The target was an OmpR/PhoB-type domain-containing protein from Actinomycetes.

Target sequence: MINFCILGSFELRSEQGVWVPRGPKVRRLLALLLLRANQVVDIDTLAEELWDGAPPRTVVATIRTHVYHLRQMMAKESGRSELADRLTTEPTGYRMRVADDQVDVRRFQRLVGDGRSALAHGRTVEAARHLREALGLWHGAPLTNVPAGPVLARHVAHLEETRIRAMELWVETDMRLGLHRELIPDLRGLVAANLLNEWFHARLIEALHLSGRRGEALLAFRDLRRVLHEELGLEPSAELQRLHHEILATAG

Starting minibinder sequence: MSKEEARALVAEIIERQIRKKRKENGGKKLTRKQRNRLRLILYHLKRRFGFSDEDLEFFLSLI

A model of the two together, with the target as the first chain:
């Protein structure tokens, strides 16, 4: 069984080892086909990714050559040609056929869905387990070793946003479990990496407040206010201002 | 705040951020890193003001 790792360095993993296509255009080609796995990716989309609107006059032949090289590399490195047969030529483009559990992005999406469903049905401990497993699939920014063109860059941006939403759901789940004190180090990291995400800031401030760390909660609010003003010219949201007022009203 | 007012505010913020990034870059075309930063700002603004996926795609096209 071969596994495709996108949520970090782009890698293909099998019992024979770990590898990735060496050529930058071939690497971009495979990554895009995997992000759109089981769908036909048309020639125009591939050309946009590989040449950013300036394709060679021989674009069809050039893509065919890249696909040929990719098929050869997959057959050689997997130890069998079965993987290469999964990359099919279609009337309008190419398709990479894989099972969903072979692509970490698809496993991530399923696990987040399972977590969301469990949370909606009040199974909070189960939700936490699913979300931790989902987030554990990430080893860094998606496709860090791929010099992404415009199509891949849009996919990467979307994946990073889905990661943030999953982290929000995980934090919400742990807060419901009463793990606010344990979350504080993680929330400090999330805030540092997402300085403009008011939701993470609110959760950090709330966790600090619930833990009796009033001074730190007030400093966290001040820091958020400064960052929002300096970066965006905005005041903190109504939710954050209400939280701040609540903290100030509580006897210290 | 109305939907139209929120959309106008977001457009103003994004335009200001693009100008700021270009000034930091000597007026040159935005780098990939700068565009990724602007996308993250847009996702934050979407969460705060609740604008549609269609509006998000419009704002992303400005980057």
């Amino acid at each position: 069984m071969i596994n495709f790792c996108i949520l970090g360095s782009f890698e293909l993993r099998s019992e024979q080892g770990v590898w990735v296509p060496r050529g930058p255009k071939v690497r971009r080609l495979l990554a895009l086909l995997l992000l759109r796995a089981n769908q036909v990716v048309d020639i125009d989309t591939l050309a946009e990714e590989l040449w950013d609107g300036a394709p060679p006059r021989t674009v069809v032949a050039t893509i065919r050559t890249h696909v040929y090289h990719l098929r050869q590399m997959m057959a050689k490195e997997s130890g069998r040609s079965e993987l290469a047969d999964r990359l099919t030529t279609e009337p309008t483009g190419y398709r990479m056929r894989v099972a969903d559990d072979q692509v970490d992005v698809r496993r991530f999406q399923r696990l987040v869905g399972d977590g969301r469903s469990a949370l909606a049905h009040g199974r909070t401990v189960e939700a936490a387990r699913h979300l931790r497993e989902a987030l554990g699939l990430w080893h860094g920014a998606p496709l860090t070793n791929v010099p992404a063109g415009p199509v891949l860059a849009r996919h990467v941006a979307h994946l990073e946003e889905t990661r943030i939403r999953a982290m929000e759901l995980w934090v919400e789940t742990d807060m419901r479990l009463g793990l606010h004190r344990e979350l504080i180090p993680d929330l400090r990291g999330l805030v540092a990496a997402n300085l403009l995400n008011e939701w993470f800031h609110a959760r950090l401030i709330e966790a600090l407040h619930l833990s009796g760390r009033r001074g730190e909660a007030l400093l966290a609010f001040r820091d958020l206010r400064r960052v929002l003003h300096e970066e965006l010219g905005l005041e903190p949201s109504a939710e954050l201002q209400r939280l701040h007022h609540e903290i100030l009203a509580t006897a210290g | 705040m109305s939907k139209e007012e929120a959309r106008a505010l977001v457009a103003e913020i994004i335009e200001r951020q693009i100008r700021k990034k270009r000034k930091e870059n000597g007026g040159k075309k935005l780098t990939r890193k700068q565009r990724n930063r602007l996308r993250l700002i847009l996702y934050h603004l979407k969460r705060r003001f609740g604008f549609s996926d269609e509006d998000l795609e419009f704002f992303l096209s400005l980057i």

All structures and binding outcomes described here were predicted by computation, and none was measured.

## Variant 1: R48S

The binder mutation R48S came out far behind the starting design in the prediction. R48, on helix 2, had formed a salt bridge with target E198, hydrogen-bonded to the backbone of E235 and rested against E198, L234 and S237. Serine has neither the charge nor the reach for these contacts, which probably explains why the variant could not be placed reliably on the target.

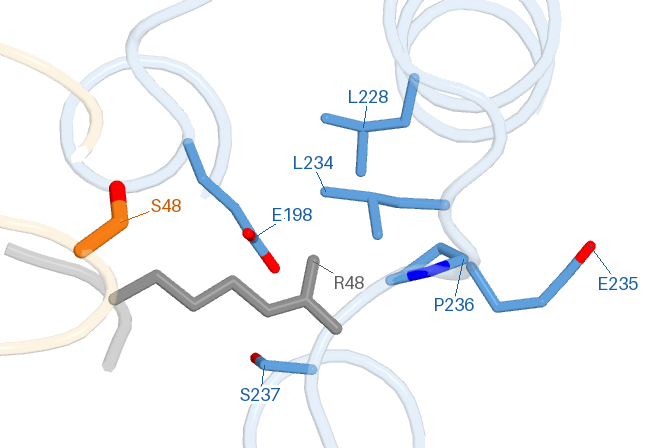
R48S is shown near target E198, L234, E235 and S237, with the old side chain in gray, the new one in orange and target residues in blue. Dashes in these pictures mark polar contacts in a single prediction; the text counts only contacts that most of the models share.

## Variant 2: I13E/R16K

With I13E/R16K, the modelled interaction became much weaker than in the starting design. On binder helix 1, I13 had packed against target L234, and R16 had hydrogen-bonded to the backbone of target L232. No dependable binding mode emerged for the variant. A carboxylate is a poor partner for leucine, and lysine may not reproduce arginine's hydrogen bond, but the two effects were not separated.

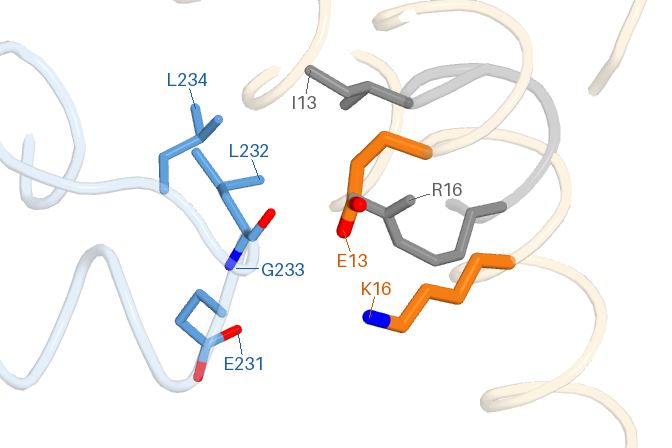
I13E/R16K is shown beside target E231, L232, G233 and L234.

## Variant 3: H44E/R48K

H44E/R48K was about level with the starting design by the score and was not kept. Binder K48 retained the salt bridge to target E198 and the hydrogen bond to the E235 backbone, suggesting that another long cation could serve here. Binder H44 had contacted target L196 and E198, whereas E44 formed a salt bridge with R165 and a hydrogen bond with N197. It also lay close to target E168, whose like charge may have offset those gains.

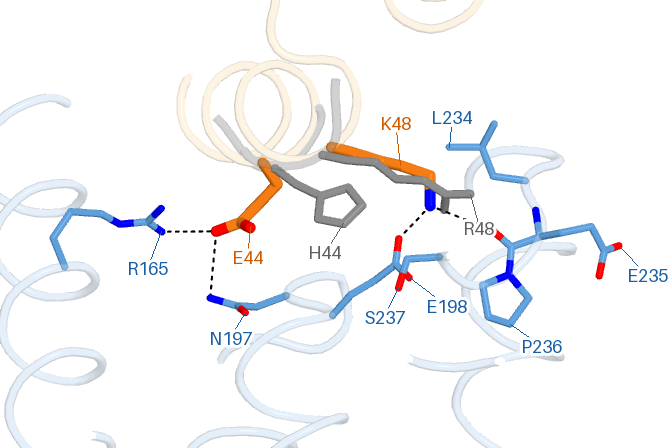
H44E/R48K is shown with target R165, N197, E198, L234 and E235.

## Variant 4: Q17N/R48N

Q17N/R48N was expected to reduce affinity sharply, leaving the starting design as the running best. Binder Q17, on helix 1, had hydrogen-bonded to the backbone of target E231, which the shorter asparagine might not reach. The variant's own contacts were uncertain because it found no well-defined position. As with R48S, losing the long cation opposite target E198 was a plausible cause, although Q17N may have contributed.

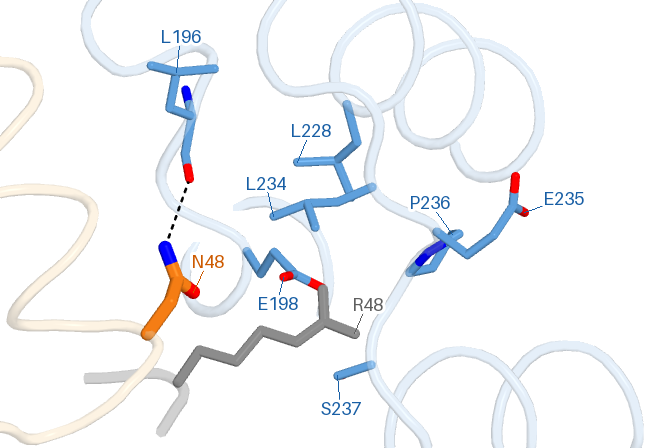
R48N is shown among target L196, E198, L234, E235 and S237.

## Variant 5: R39F/Y43F

R39F/Y43F came out ahead in the prediction and became the running best. On binder helix 2, R39 had only grazed target A157, whereas F39 packed against both A153 and A157. Binder F43 kept the tyrosine's contact with target E161 and added A157 and H158. The small, nonpolar alanines probably offered a better surface for phenyl rings than for polar groups, though neither mutation could be credited alone.

Elsewhere, binder K29 gained a salt bridge to target D52, binder R32 a hydrogen bond to the backbone of target V146, and binder I41 a contact with target L232.

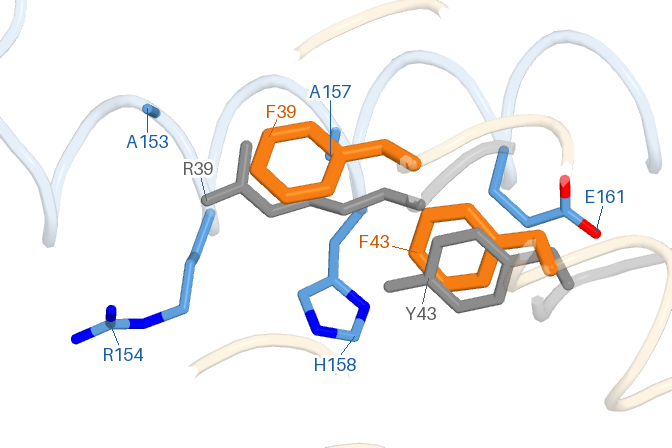
R39F/Y43F is shown against target A153, A157, H158 and E161.

## Variant 6: R37L

Adding R37L to the running best left the modelled interaction essentially unchanged, and the mutation was not retained. Neither arginine nor leucine at this helix 2 position made a lasting target contact in this background, consistent with the neutral result.

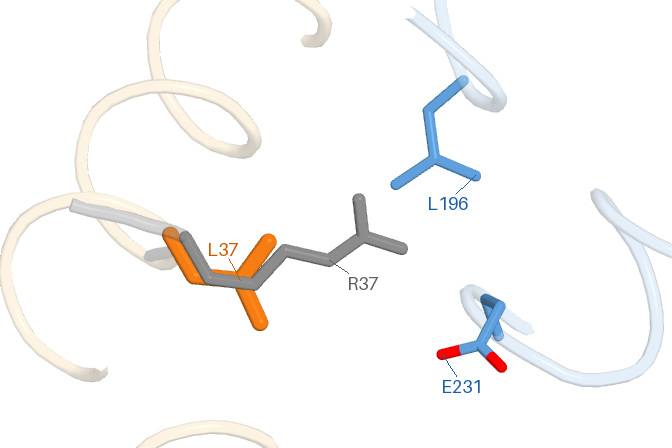
R37L is shown with target L196 and E231.

## Variant 7: R16F/F39M

R16F/F39M was inferior to the running best by the score. Binder M39 still lay against target A153 and A157, but F16 lost the hydrogen bond to the target L232 backbone and formed nothing stable in its place. That loss was a likely cause, since a phenyl ring has no equivalent donor, but a poorer fit of methionine could not be excluded.

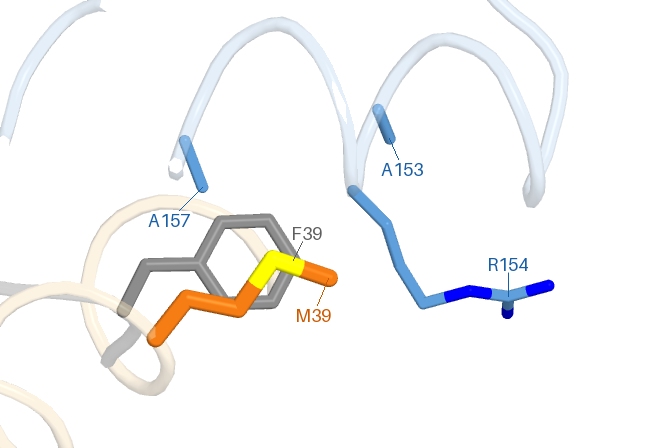
F39M is shown next to target A153, R154 and A157.

## Variant 8: H44R

H44R was expected to enhance affinity greatly, and it joined R39F/Y43F in the running best. On binder helix 2, H44 had packed against target L196 and E198, hydrogen-bonding to E198 and to the L196 backbone. R44 gave up those hydrogen bonds, lay along target L196 and N197, and formed a salt bridge with E161. Arginine is longer than histidine and more consistently charged, so it probably suited this site by reaching the acid while preserving the packing.

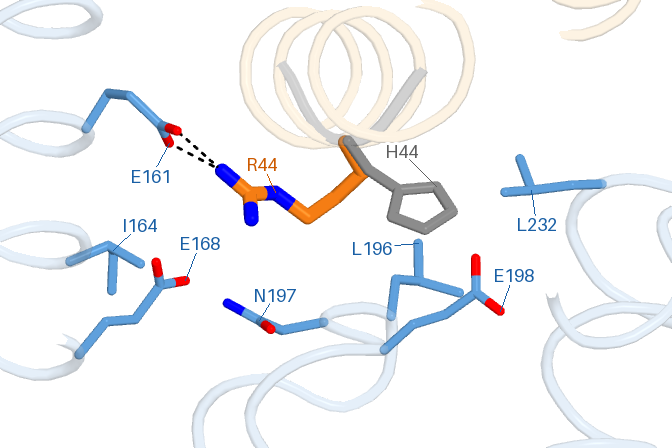
H44R is shown among target E161, E168, L196, N197 and E198.

## Variant 9: R32G/L56R

The prediction put R32G/L56R far behind the new running best. On binder helix 2, G32 lost the hydrogen bond to the target V146 backbone and only brushed A148 and A153. On helix 3, L56 had lightly touched target H158, while R56 made no stable contact.

Contacts also shifted elsewhere. Binder R37, I41 and R47 lost their contacts with target E231, L232 and W199, respectively, while binder R35, L40 and R44 gained ones with target D52, A157 and E168. This suggested that the binder sat differently, but did not show which mutation was responsible.

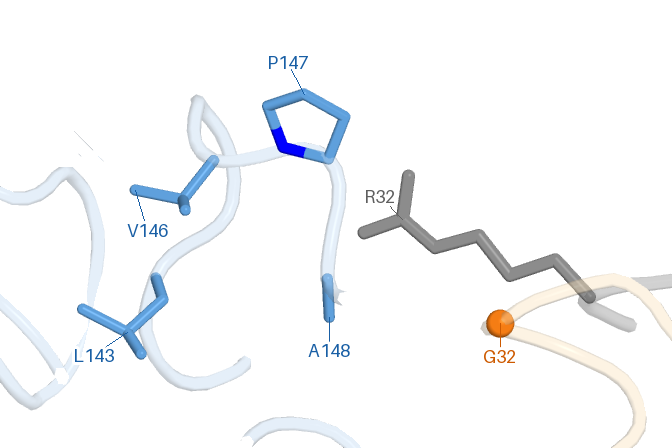
R32G is shown beside target L143, V146, P147 and A148.

## Variant 10: Q17Y/R37V

The modelled interaction got far weaker with Q17Y/R37V. In the running best, both binder residues engaged target E231: Q17 hydrogen-bonded to its backbone, and R37 now formed a salt bridge that had been absent when R37L was tried. Y17 made only a glancing contact, and V37 no steady one. Binder K20 picked up a salt bridge to E231, but binder R44, R48 and F49 lost packing against target L196, S237 and L234, respectively. Disturbing the contacts at E231 may therefore have loosened neighboring ones, with each mutation's share unknown.

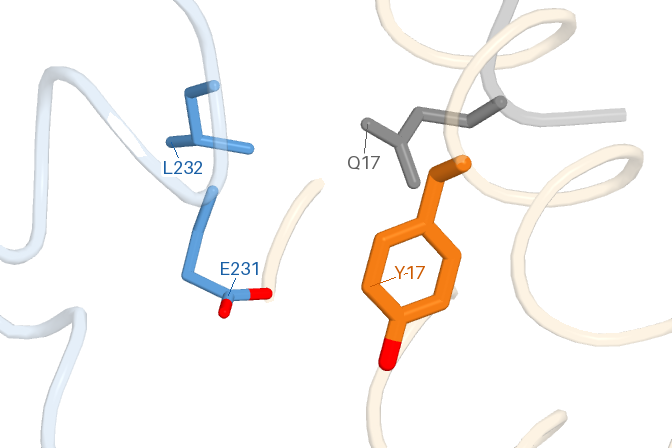
Q17Y is shown with target E231 and L232.

## Variant 11: F39S/R48K

By the score, F39S/R48K was inferior to the running best. Binder S39 scarcely reached target A157, where F39 had covered both A153 and A157. Binder K48 again preserved the polar contacts with target E198 and E235, making the lost ring the more likely cause, though it was not tested alone. Binder I41 and L60 also lost their packing against target L232 and R154, respectively.

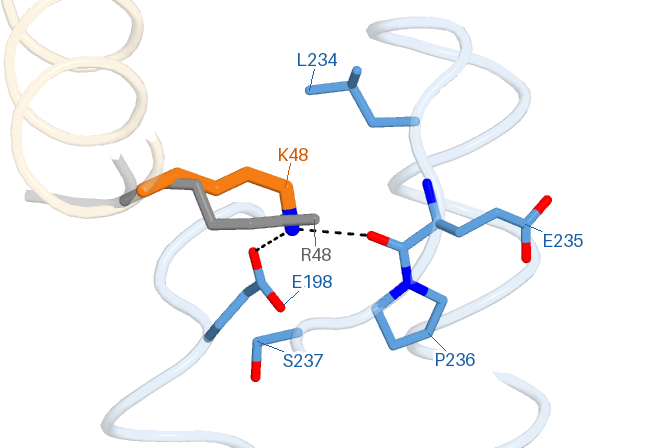
R48K is shown near target E198, L234, E235 and S237.

## Variant 12: R44E

R44E was expected to reduce affinity relative to the running best. The charge reversal removed the salt bridge to target E161 and the packing against L196. As in variant 3, binder E44 engaged target R165 and N197 while lying close to E168. With both E161 and E168 nearby, this part of the target appeared to prefer a cation, even though an anion could find a partner.

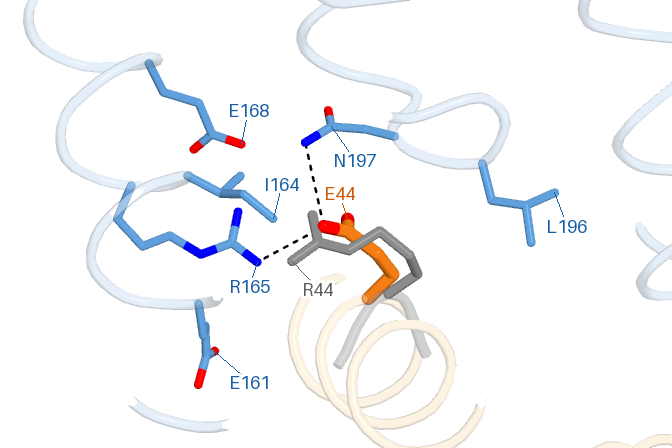
R44E is shown among target E161, R165, E168, L196 and N197.

## Variant 13: L45M/R47M

L45M/R47M came out far behind the running best in the prediction. On binder helix 2, L45 had made only marginal contact with target L232 and L234. Binder R47 had formed a salt bridge with target E168 and packed against W199, despite the nearby positive charge of R165. The variant had no trustworthy docked structure. Removing the charge at position 47 offered the simplest explanation, although L45M might also have disturbed the binder's own packing.

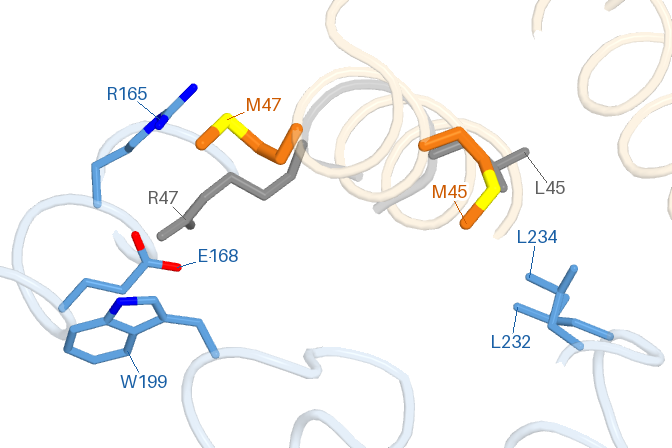
L45M/R47M is shown with target R165, E168, W199, L232 and L234.

## Variant 14: R32G

R32G alone was expected to leave affinity about the same and was not carried forward. Binder G32 made no persistent target contact, so the hydrogen bond from R32 to the backbone of target V146 appeared dispensable. This pointed to L56R, alone or in combination, as the source of the loss in variant 9.

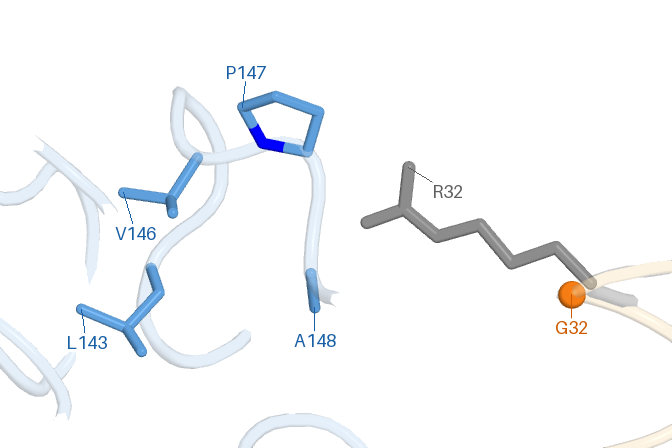
R32G is shown near target L143, V146, P147 and A148.

## Variant 15: L60F

L60F came out roughly even with the running best in the prediction and was not adopted. Leucine and phenylalanine at this position on binder helix 3 both packed against target R154 and H158. The larger ring found no new partner, and either hydrophobic side chain seemed adequate.

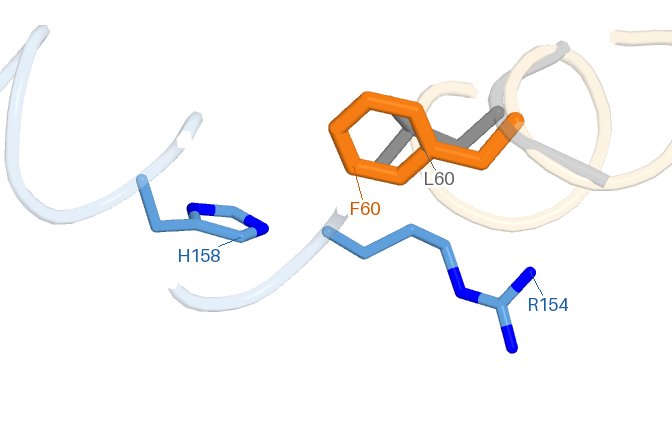
L60F is shown against target R154 and H158.

## Variant 16: L56R

On its own, L56R made the modelled interaction much weaker than that of the running best, enough to account for variant 9. Losing the faint contact between binder L56 and target H158 hardly explained so large an effect. However, the salt bridges from binder R37 and R44 to target E231 and E161 also disappeared, as did the packing of binder I41 against target L232. L56 may help hold the binder's helices together, in which case a charge there could distort the binding face.

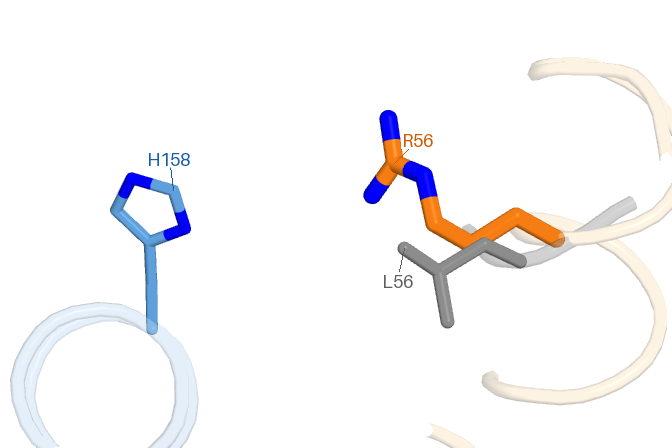
L56R is shown with target H158.

## Final design

The best design overall was variant 8, which carried R39F/Y43F/H44R. It was far superior to the starting design by the score, and its interface was predicted with confidence.

Final sequence: MSKEEARALVAEIIERQIRKKRKENGGKKLTRKQRNRLFLILFRLKRRFGFSDEDLEFFLSLI

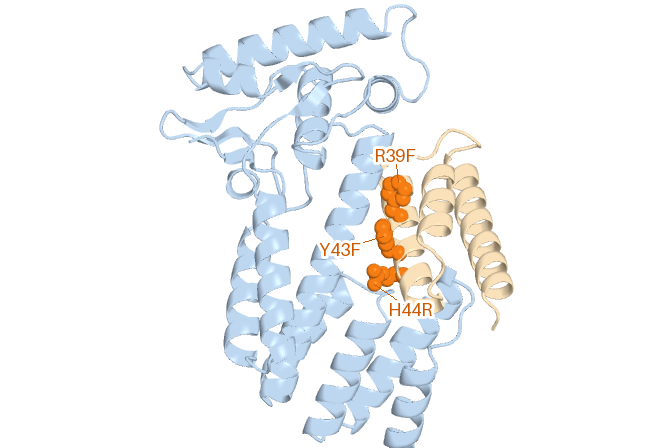
The whole final complex is shown with the target in pale blue, the binder in pale orange and the side chains changed by R39F/Y43F/H44R as orange spheres.

The predictions favored a binder whose helix 2 presented long cations to the target's acidic residues: R44 to E161, R47 to E168 and R48 to E198. Single mutations supported this at positions 44 and 48, and lysine kept the main contacts at 48. On the same helix, the phenylalanine pair at 39 and 43 was favored against the target surface around A153, A157 and H158. Along target E231 to L234, paired mutations supported keeping hydrophobic I13, the hydrogen-bond donors R16 and Q17, and possibly R37 on the binder. Binder positions 32 and 60 tolerated the substitutions tried.

The predictions argued against a short, neutral side chain at binder position 48, an acid in place of R44 and, less certainly, serine at 39 or loss of the charge at 47. They also strongly favored leucine over arginine at binder position 56, although that residue hardly met the target.